The target is an ATP-grasp ribosomal peptide maturase from Streptomycetaceae.

Target sequence: MFQAKVDKAFDVRVTAVGDRLFGVRIDSPDIDWRHRQNLMTCTPVEVPESVACAVMVYLAELRLIYGAFDFAVTASGDWYFLECNPNGQWAWQPPETVEAIAQAIADQLEKGPDA

Starting antibody Fv, with its heavy (H:) and light (L:) chains each numbered sequentially: VH: QVQLVQSGAEVKKPGSSVKVSCKASGGSFRNFMIHWVRQAPGQGLEWMGGIIPKLGKTDYNQRFKGRVTITADESTSTAYMELSSLRSEDTAVYYCARGGQHVLLGFVMLYWGQGTLVTVSS VL: DIVMTQTPLSLSVTPGQPASISCRSSQSLAFTKSMTLLHWYLQKPGQSPQLLIYFVSNRLSGVPDRFSGSGSGTDFTLKISRVEAEDVGVYYCMQNLQIPYTFGQGTKLEIK

This is the structural model for those sequences.
């Protein structure tokens, strides 16, 4: 839930796998899109470089390879971090995004923990 | 608005422990790293470590070599820093700090507590 | 550990004159080619530290535009175009590229 009021235009889920990030814009009639997920529309979206860098810093601080990040995005293009779920689900996303995420995970497993 | 309120000043003997609290209000607690920074009298700032309460993930400055333990209690929105085996050189003001919700401010220490003076004297 | 070295350690400035503070890191603070993890804090007398500038050059909302940051790699500068009485305090650069996070020694700014 929002701790401070944000003039949100939409939500974005950023799925991070190693150094690869996959953004999905979420348009929902609910202010918390997780409430009724059958009513939302999901569209792949490019993650701005500054946001991508901030996500990578977060992963590095946590020593995580994978994380699901939720953002509220304003009409002016400001991104407000809501939460990070290191076990976040990704299979609900658009088919091409799901395929790309699955491939990124497979690539990480082939590299092993030192890559 | 986010506020961080710390426990009061303490006077401790060498060899003992101190536990400083940092209560957060005015925003989400569990998703943000709570940092601990100390400042000896007349000296600069020294990062001690931090915790992300939701994950229980801690990071420590190895300079303290197992003497520092950082914990968090989500039910009270309170982080704690315990420093053991105290020495006179641990006399300092101890601050807690937190990042902002804007993505670019999440990893900098934006909100600061008022500081807690810990005096270690024999 | 990344060592952060500030110069000068003390600075006495006539009101209205410029001030410049240098910070040098023992290794590059670049995280990517567009993002460098160097920040500036001010600690006014008797107060907690406060953030001024993040990611080298971004002023926090409410920080006067007479403050500016610049630099890259290992060399960074904080400038105050016209020093005012309220700018008195100790300025710290800080890196969060790798743990432990480290601060410079501080630069004490005083008014002549």

All structures and shifts in binding described here come from computation, not measurement.

Q: What happens when we change H:glutamine 101 to valine in CDR-H3?

A: This is predicted to impair binding severely. H:Gln101 lies against target Tyr80 and hydrogen bonds to the backbone of target Phe81 through both its backbone and its side chain. Valine has no polar tip and branches close to the main chain, which may disturb that pairing, but there is no reliable model of the complex to confirm it. The start remains the running best.

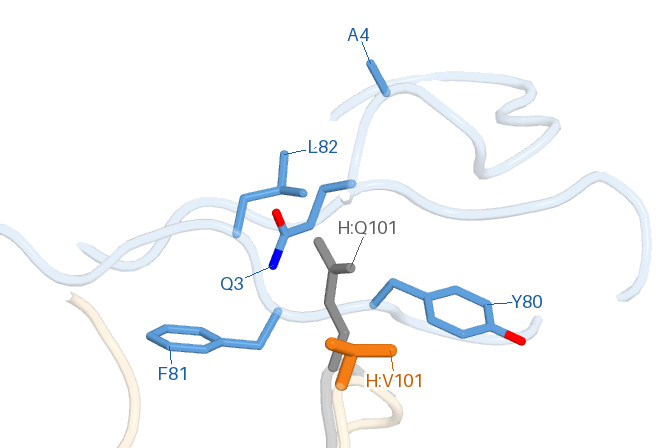
H:glutamine 101 to valine beside target Tyr80, Phe81 and Leu82, with the old side chain gray, the new one orange and target residues blue. Here and below, any dashes link polar atoms that lie close in one sampled model; a bond that most other predictions lack is treated as absent in the text.

Q: How does L:serine 34 to tyrosine, in CDR-L1, fare?

A: The design is expected to be a much weaker binder and is set aside. L:Ser34 hydrogen bonds to target Glu49, whereas the tyrosine version cannot be placed on the target with confidence. Both side chains carry a hydroxyl, but tyrosine holds it at the end of a large ring, probably too far out for this site.

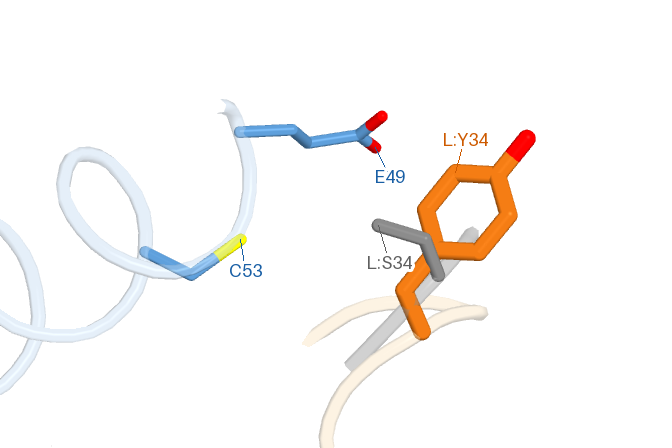
L:serine 34 to tyrosine, with target Glu49 and Cys53.

Q: What if CDR-H3 takes both H:valine 103 to tyrosine and H:phenylalanine 107 to tyrosine?

A: Together they are predicted to impair binding greatly, so the start stands. H:Val103 nestles among target Val51, Phe71 and Trp79 and pairs with the backbone of that tryptophan. H:Phe107 covers target Val57, Tyr58 and Glu61. No trustworthy structure emerges after the changes. Extra bulk and polarity may suit these largely hydrophobic sites poorly, though neither change can be blamed alone.

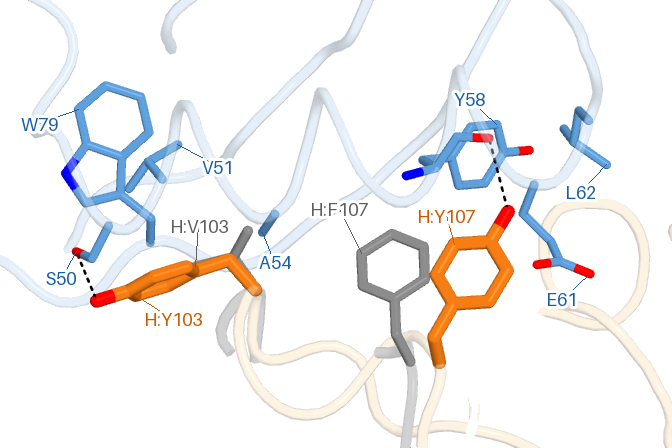
H:valine 103 to tyrosine and H:phenylalanine 107 to tyrosine, near target Val51, Tyr58, Glu61 and Trp79.

Q: What comes of combining H:glutamine 101 to arginine, H:phenylalanine 107 to proline and, in CDR-L3, L:tyrosine 101 to arginine?

A: This design is expected to be a stronger binder and becomes the running best. Where L:Tyr101 hydrogen bonds to target Glu61, L:Arg101 forms a salt bridge. H:Arg101 keeps the backbone pairing with target Phe81 but loses glutamine's other contacts, and H:Pro107 trades target Tyr58 and Glu61 for Ala54 while staying on Val57. L:Thr32 also shifts from target Cys53 to Glu49. The new charge pair is a plausible source of the gain, but the changes are not tested separately.

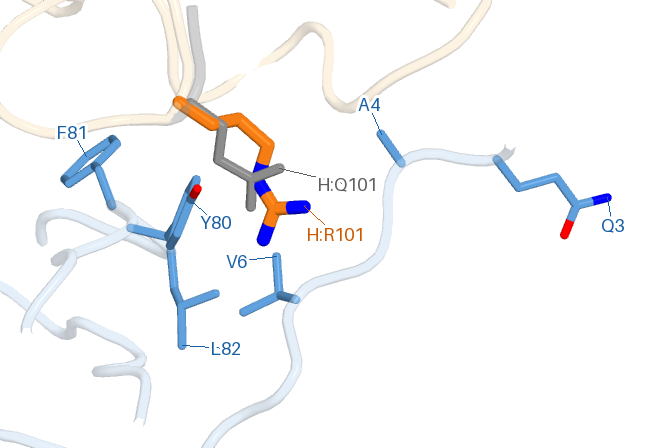
H:glutamine 101 to arginine, with target Gln3, Tyr80, Phe81 and Leu82.

Q: In CDR-H2, what does H:isoleucine 52 to histidine do?

A: It is predicted to improve binding and is carried forward. Isoleucine simply rests against target Tyr58 and Leu62. Histidine keeps the leucine contact and hydrogen bonds to the tyrosine, as the backbone of H:Asn31 now does too. A ring with polar nitrogens seems a better match for this partly polar spot, even though L:Thr32 loses its bond to target Glu49.

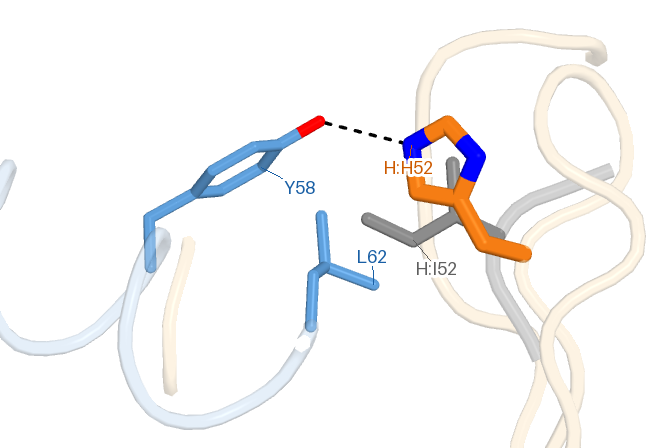
H:isoleucine 52 to histidine, beside target Tyr58 and Leu62.

Q: And L:threonine 32 to serine, in CDR-L1?

A: Predicted binding is about the same, and threonine stays. L:Thr32 leans on target Cys53, which serine, a methyl group smaller, only grazes. That contact apparently contributes little.

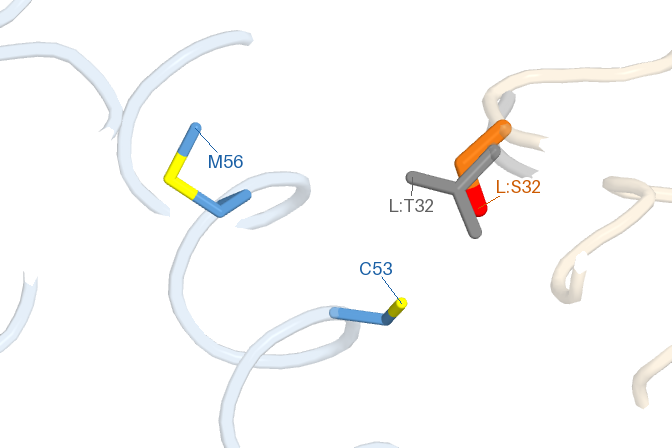
L:threonine 32 to serine, near target Cys53 and Met56.

Q: What follows from H:glycine 106 to methionine in CDR-H3?

A: A stronger binder is expected, and this becomes the running best. Glycine makes no lasting contact with the target, while methionine reaches Ala54 and Tyr58 on the target's helix and Phe81 on its strand. The flexible, nonpolar side chain probably fills a hydrophobic gap between them. This seems to outweigh losing the contact of L:Phe31 with target Ala60 and a hydrogen bond from L:Asn96 to target Glu61.

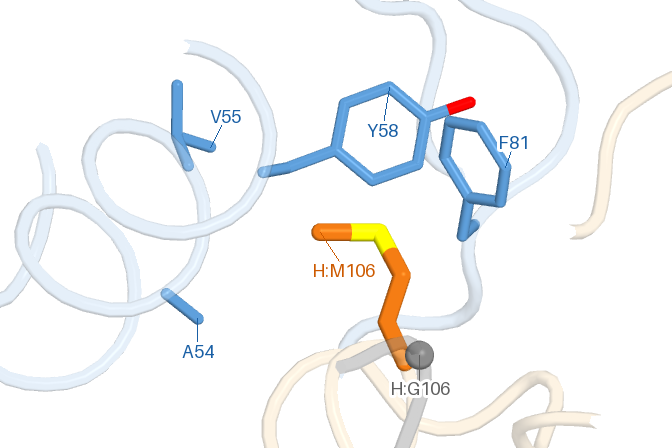
H:glycine 106 to methionine, among target Ala54, Val55, Tyr58 and Phe81.

Q: How does the design respond to H:lysine 57 to isoleucine in CDR-H2?

A: Binding is predicted to hold level, so the change is not kept. Both side chains touch target Leu62 and Leu64. Lysine also hydrogen bonds to the backbone of target Leu62, but brings a positive charge near target Arg63. Isoleucine removes the bond and the repulsion together, and the effects may cancel.

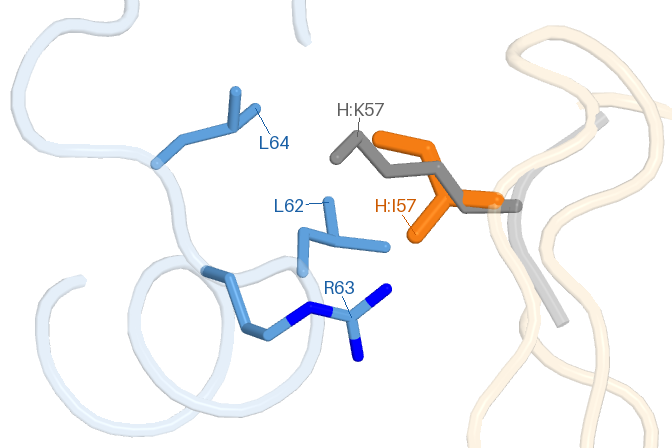
H:lysine 57 to isoleucine, with target Leu62, Arg63 and Leu64.

Q: Suppose we change H:lysine 54 to tyrosine, H:valine 103 to tyrosine and L:leucine 37 to tyrosine?

A: The result is expected to be a weaker binder and is dropped. In CDR-H2, H:Lys54 forms a salt bridge with target Glu83 and a hydrogen bond to the backbone of target Cys84; tyrosine exchanges these for contact with target Pro86. H:Tyr103 keeps the pairing with target Trp79 and bonds to Ser50, but no longer reaches Phe71. In CDR-L1, L:Tyr37 meets target Val57 just as leucine does. Both designs containing H:Tyr103 fare poorly, which suggests its pocket prefers a compact side chain, though that change never appears alone.

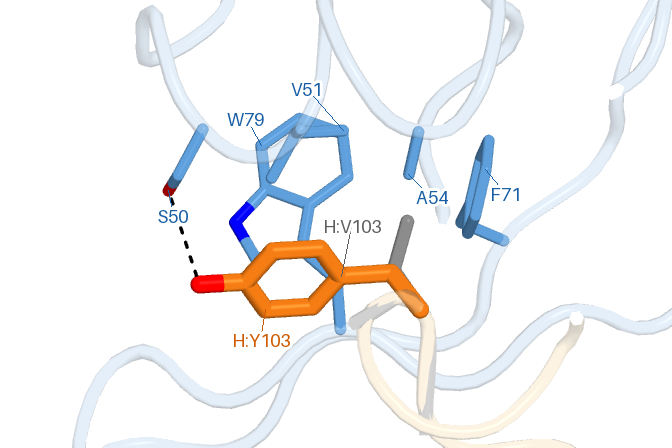
H:valine 103 to tyrosine, among target Ser50, Val51, Ala54, Phe71 and Trp79.

Q: What about H:lysine 54 to glutamine on its own?

A: No real difference in binding is predicted, and lysine is retained. Glutamine gives up the salt bridge and the hydrogen bond, merely brushing target Cys84 and Pro86. H:Asn31 picks up a bond to the backbone of target Cys84, which may compensate. The salt bridge to target Glu83 therefore looks dispensable.

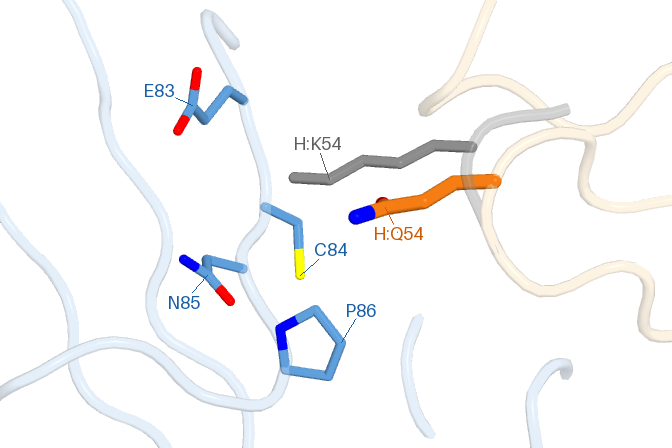
H:lysine 54 to glutamine, near target Glu83, Cys84 and Pro86.

Q: Moving to CDR-H1, what is the effect of H:asparagine 31 to aspartate?

A: The design is expected to bind about as well as the running best, which stays in place. Aspartate preserves the backbone bond to target Tyr58 and the contacts with target Phe81 and Glu83, but cannot donate asparagine's hydrogen bond to the backbone of target Leu82. A new bond from H:Arg101 to the backbone of target Phe81 may offset the loss.

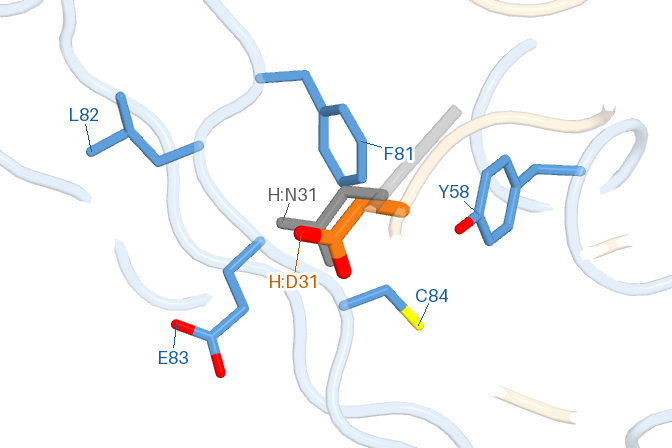
H:asparagine 31 to aspartate, with target Tyr58, Phe81, Leu82 and Glu83.

Q: How do H:asparagine 31 to isoleucine, H:lysine 54 to glutamine and L:asparagine 96 to aspartate behave together?

A: They leave predicted binding essentially unchanged, and none is adopted. H:Ile31 loses the bond to target Leu82. H:Gln54 holds the backbone of target Cys84, while H:Arg30 takes over the salt bridge to target Glu83. In CDR-L3, L:Asp96 replaces a marginal contact with a negative charge close to target Glu61, a residue that H:Met33 now touches. Gains and losses may roughly balance.

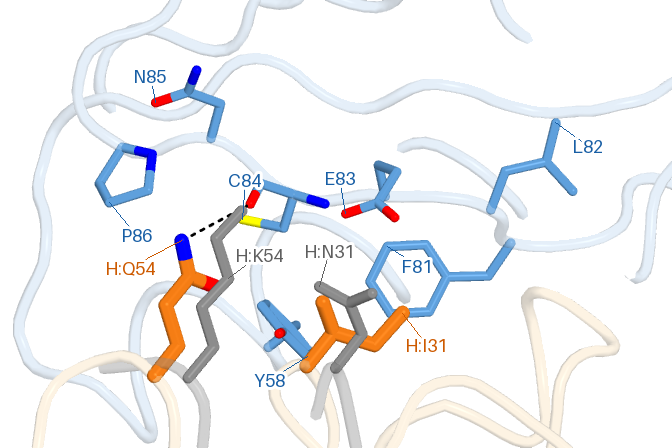
H:asparagine 31 to isoleucine and H:lysine 54 to glutamine, beside target Tyr58, Phe81, Glu83 and Cys84.

Q: Where does H:threonine 58 to tyrosine, in CDR-H2, lead?

A: It is predicted neither to improve nor to impair binding, so threonine remains. H:Thr58 scarcely reaches target Arg63. H:Tyr58 hydrogen bonds to that residue, but through its backbone, so the added ring appears to have nothing to grip.

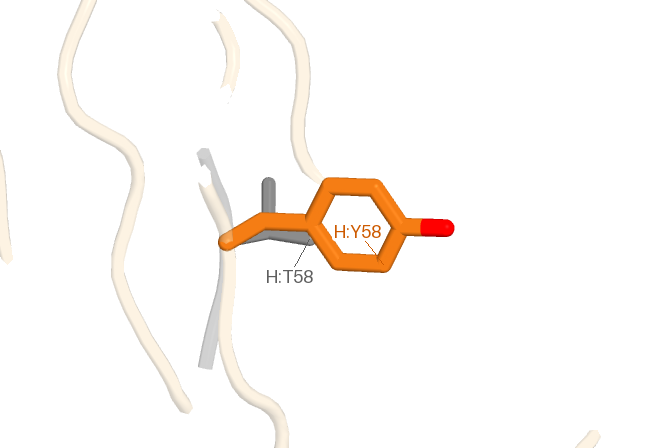
H:threonine 58 to tyrosine, with no target residue near enough to be drawn.

Q: What happens with H:phenylalanine 32 to leucine, H:histidine 102 to asparagine and H:methionine 106 to leucine?

A: A binder of similar strength is expected, and the running best is unchanged. In CDR-H1, H:Leu32 still meets target Phe81. H:Leu106 keeps target Tyr58 and Phe81 but misses Ala54. In CDR-H3, H:His102 bonds to target Asp78 and lies against Tyr80, whereas asparagine only skims them. H:Lys54 also loses its salt bridge. The contacts do not fully explain why these losses cost so little.

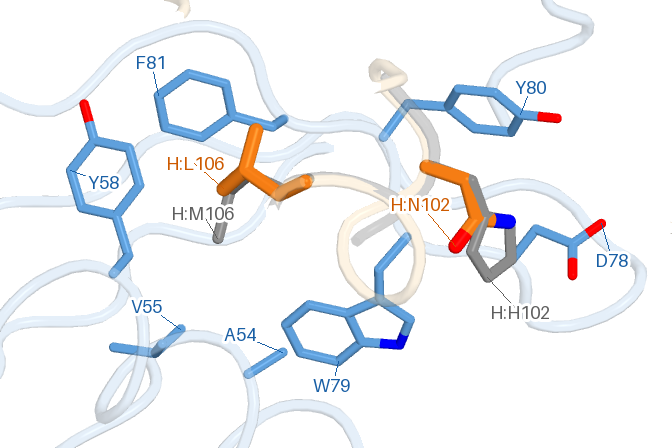
H:methionine 106 to leucine and H:histidine 102 to asparagine, with target Ala54, Tyr58, Asp78, Tyr80 and Phe81.

Q: What do H:arginine 101 to glutamine and H:proline 107 to threonine do as a pair?

A: They are predicted to improve binding, and both enter the running best. H:Gln101 gives up a bond that arginine has been making to target Gln3, but restores the side-chain bond to the backbone of target Phe81. H:Thr107 touches target Tyr58 as well as Val57, where proline reaches only the valine. Elsewhere, H:Asn31 bonds to the backbone of target Cys84, H:Met33 meets target Glu61 and L:Phe31 regains target Ala60. Firmer strand pairing or a loop freed from proline's rigidity could each contribute.

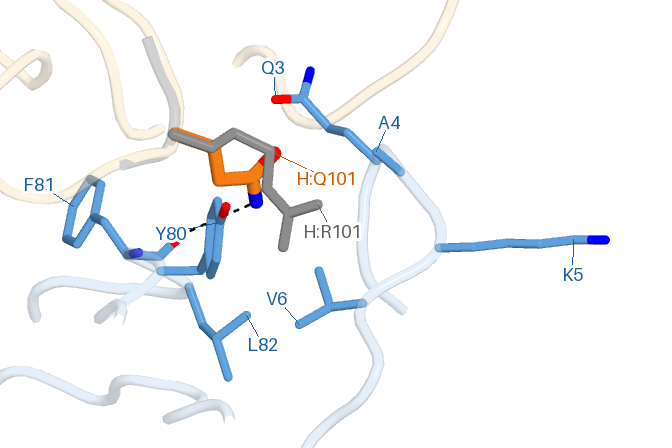
H:arginine 101 to glutamine, near target Gln3, Tyr80, Phe81 and Leu82.

Q: How does H:methionine 106 to leucine fare alongside L:arginine 101 to lysine?

A: Predicted binding hardly moves, and neither change is kept. Leucine again holds target Tyr58 and Phe81 without Ala54, and lysine preserves the salt bridge to target Glu61. This suggests that the positive charge matters more there than arginine's particular shape.

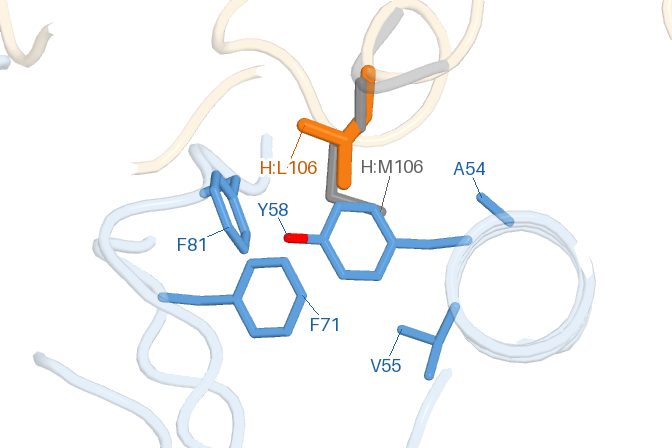
H:methionine 106 to leucine, among target Ala54, Tyr58, Phe71 and Phe81.

Q: What if H:methionine 106 to leucine is paired with L:threonine 32 to serine?

A: This design is expected to be neither a stronger nor a weaker binder, so the running best stands. As before, leucine lets go of target Ala54 and serine nearly loses target Cys53. Leucine still touches target Tyr58 and Phe81, which may be the more useful contacts at that position.

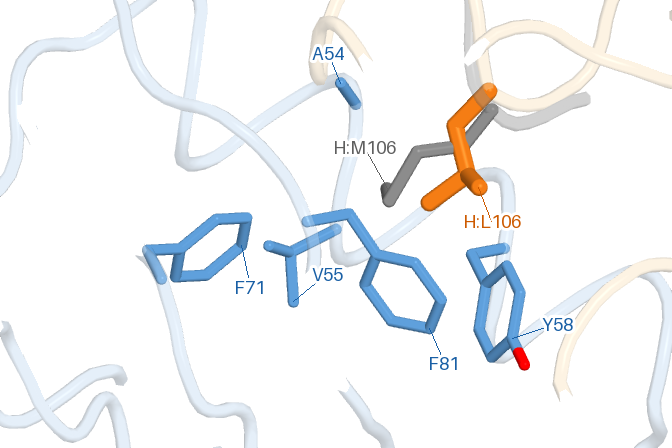
H:methionine 106 to leucine, beside target Ala54, Val55, Tyr58 and Phe81.

The best design overall carries H:isoleucine 52 to histidine, H:glycine 106 to methionine, H:phenylalanine 107 to threonine and L:tyrosine 101 to arginine. It is expected to be a far stronger binder than the start, and its interface is modelled with confidence.

Its sequence is: VH: QVQLVQSGAEVKKPGSSVKVSCKASGGSFRNFMIHWVRQAPGQGLEWMGGIHPKLGKTDYNQRFKGRVTITADESTSTAYMELSSLRSEDTAVYYCARGGQHVLLMTVMLYWGQGTLVTVSS VL: DIVMTQTPLSLSVTPGQPASISCRSSQSLAFTKSMTLLHWYLQKPGQSPQLLIYFVSNRLSGVPDRFSGSGSGTDFTLKISRVEAEDVGVYYCMQNLQIPRTFGQGTKLEIK

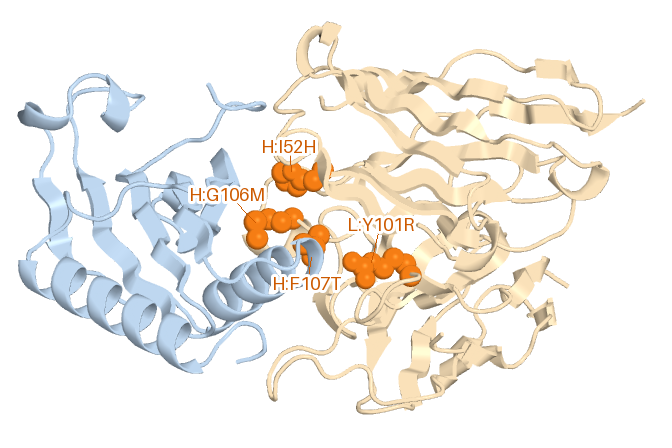
The whole final complex, with the target pale blue, the binder pale orange and the side chains that differ from the start as orange spheres.

Against this target, the predictions favor a CDR-H3 that pairs with the target strand at Trp79 and Phe81 and fills the hydrophobic space beside the helix. That means glutamine at H:101, compact valine at H:103, and a sizeable nonpolar side chain, methionine or leucine, at H:106. Threonine at H:107 fits over target Val57 and Tyr58, although its own contribution is not isolated.

Around this core, the predictions favor matched polar partners: histidine at H:52 for target Tyr58, a small serine at L:34 for target Glu49, and probably a positive charge at L:101 for target Glu61. Positions H:31, H:57, H:58 and L:32 tolerate the alternatives tried, and H:54 accepts glutamine. The predictions argue most clearly against valine at H:101 and tyrosine at L:34, and less certainly against a bulky tyrosine at H:103.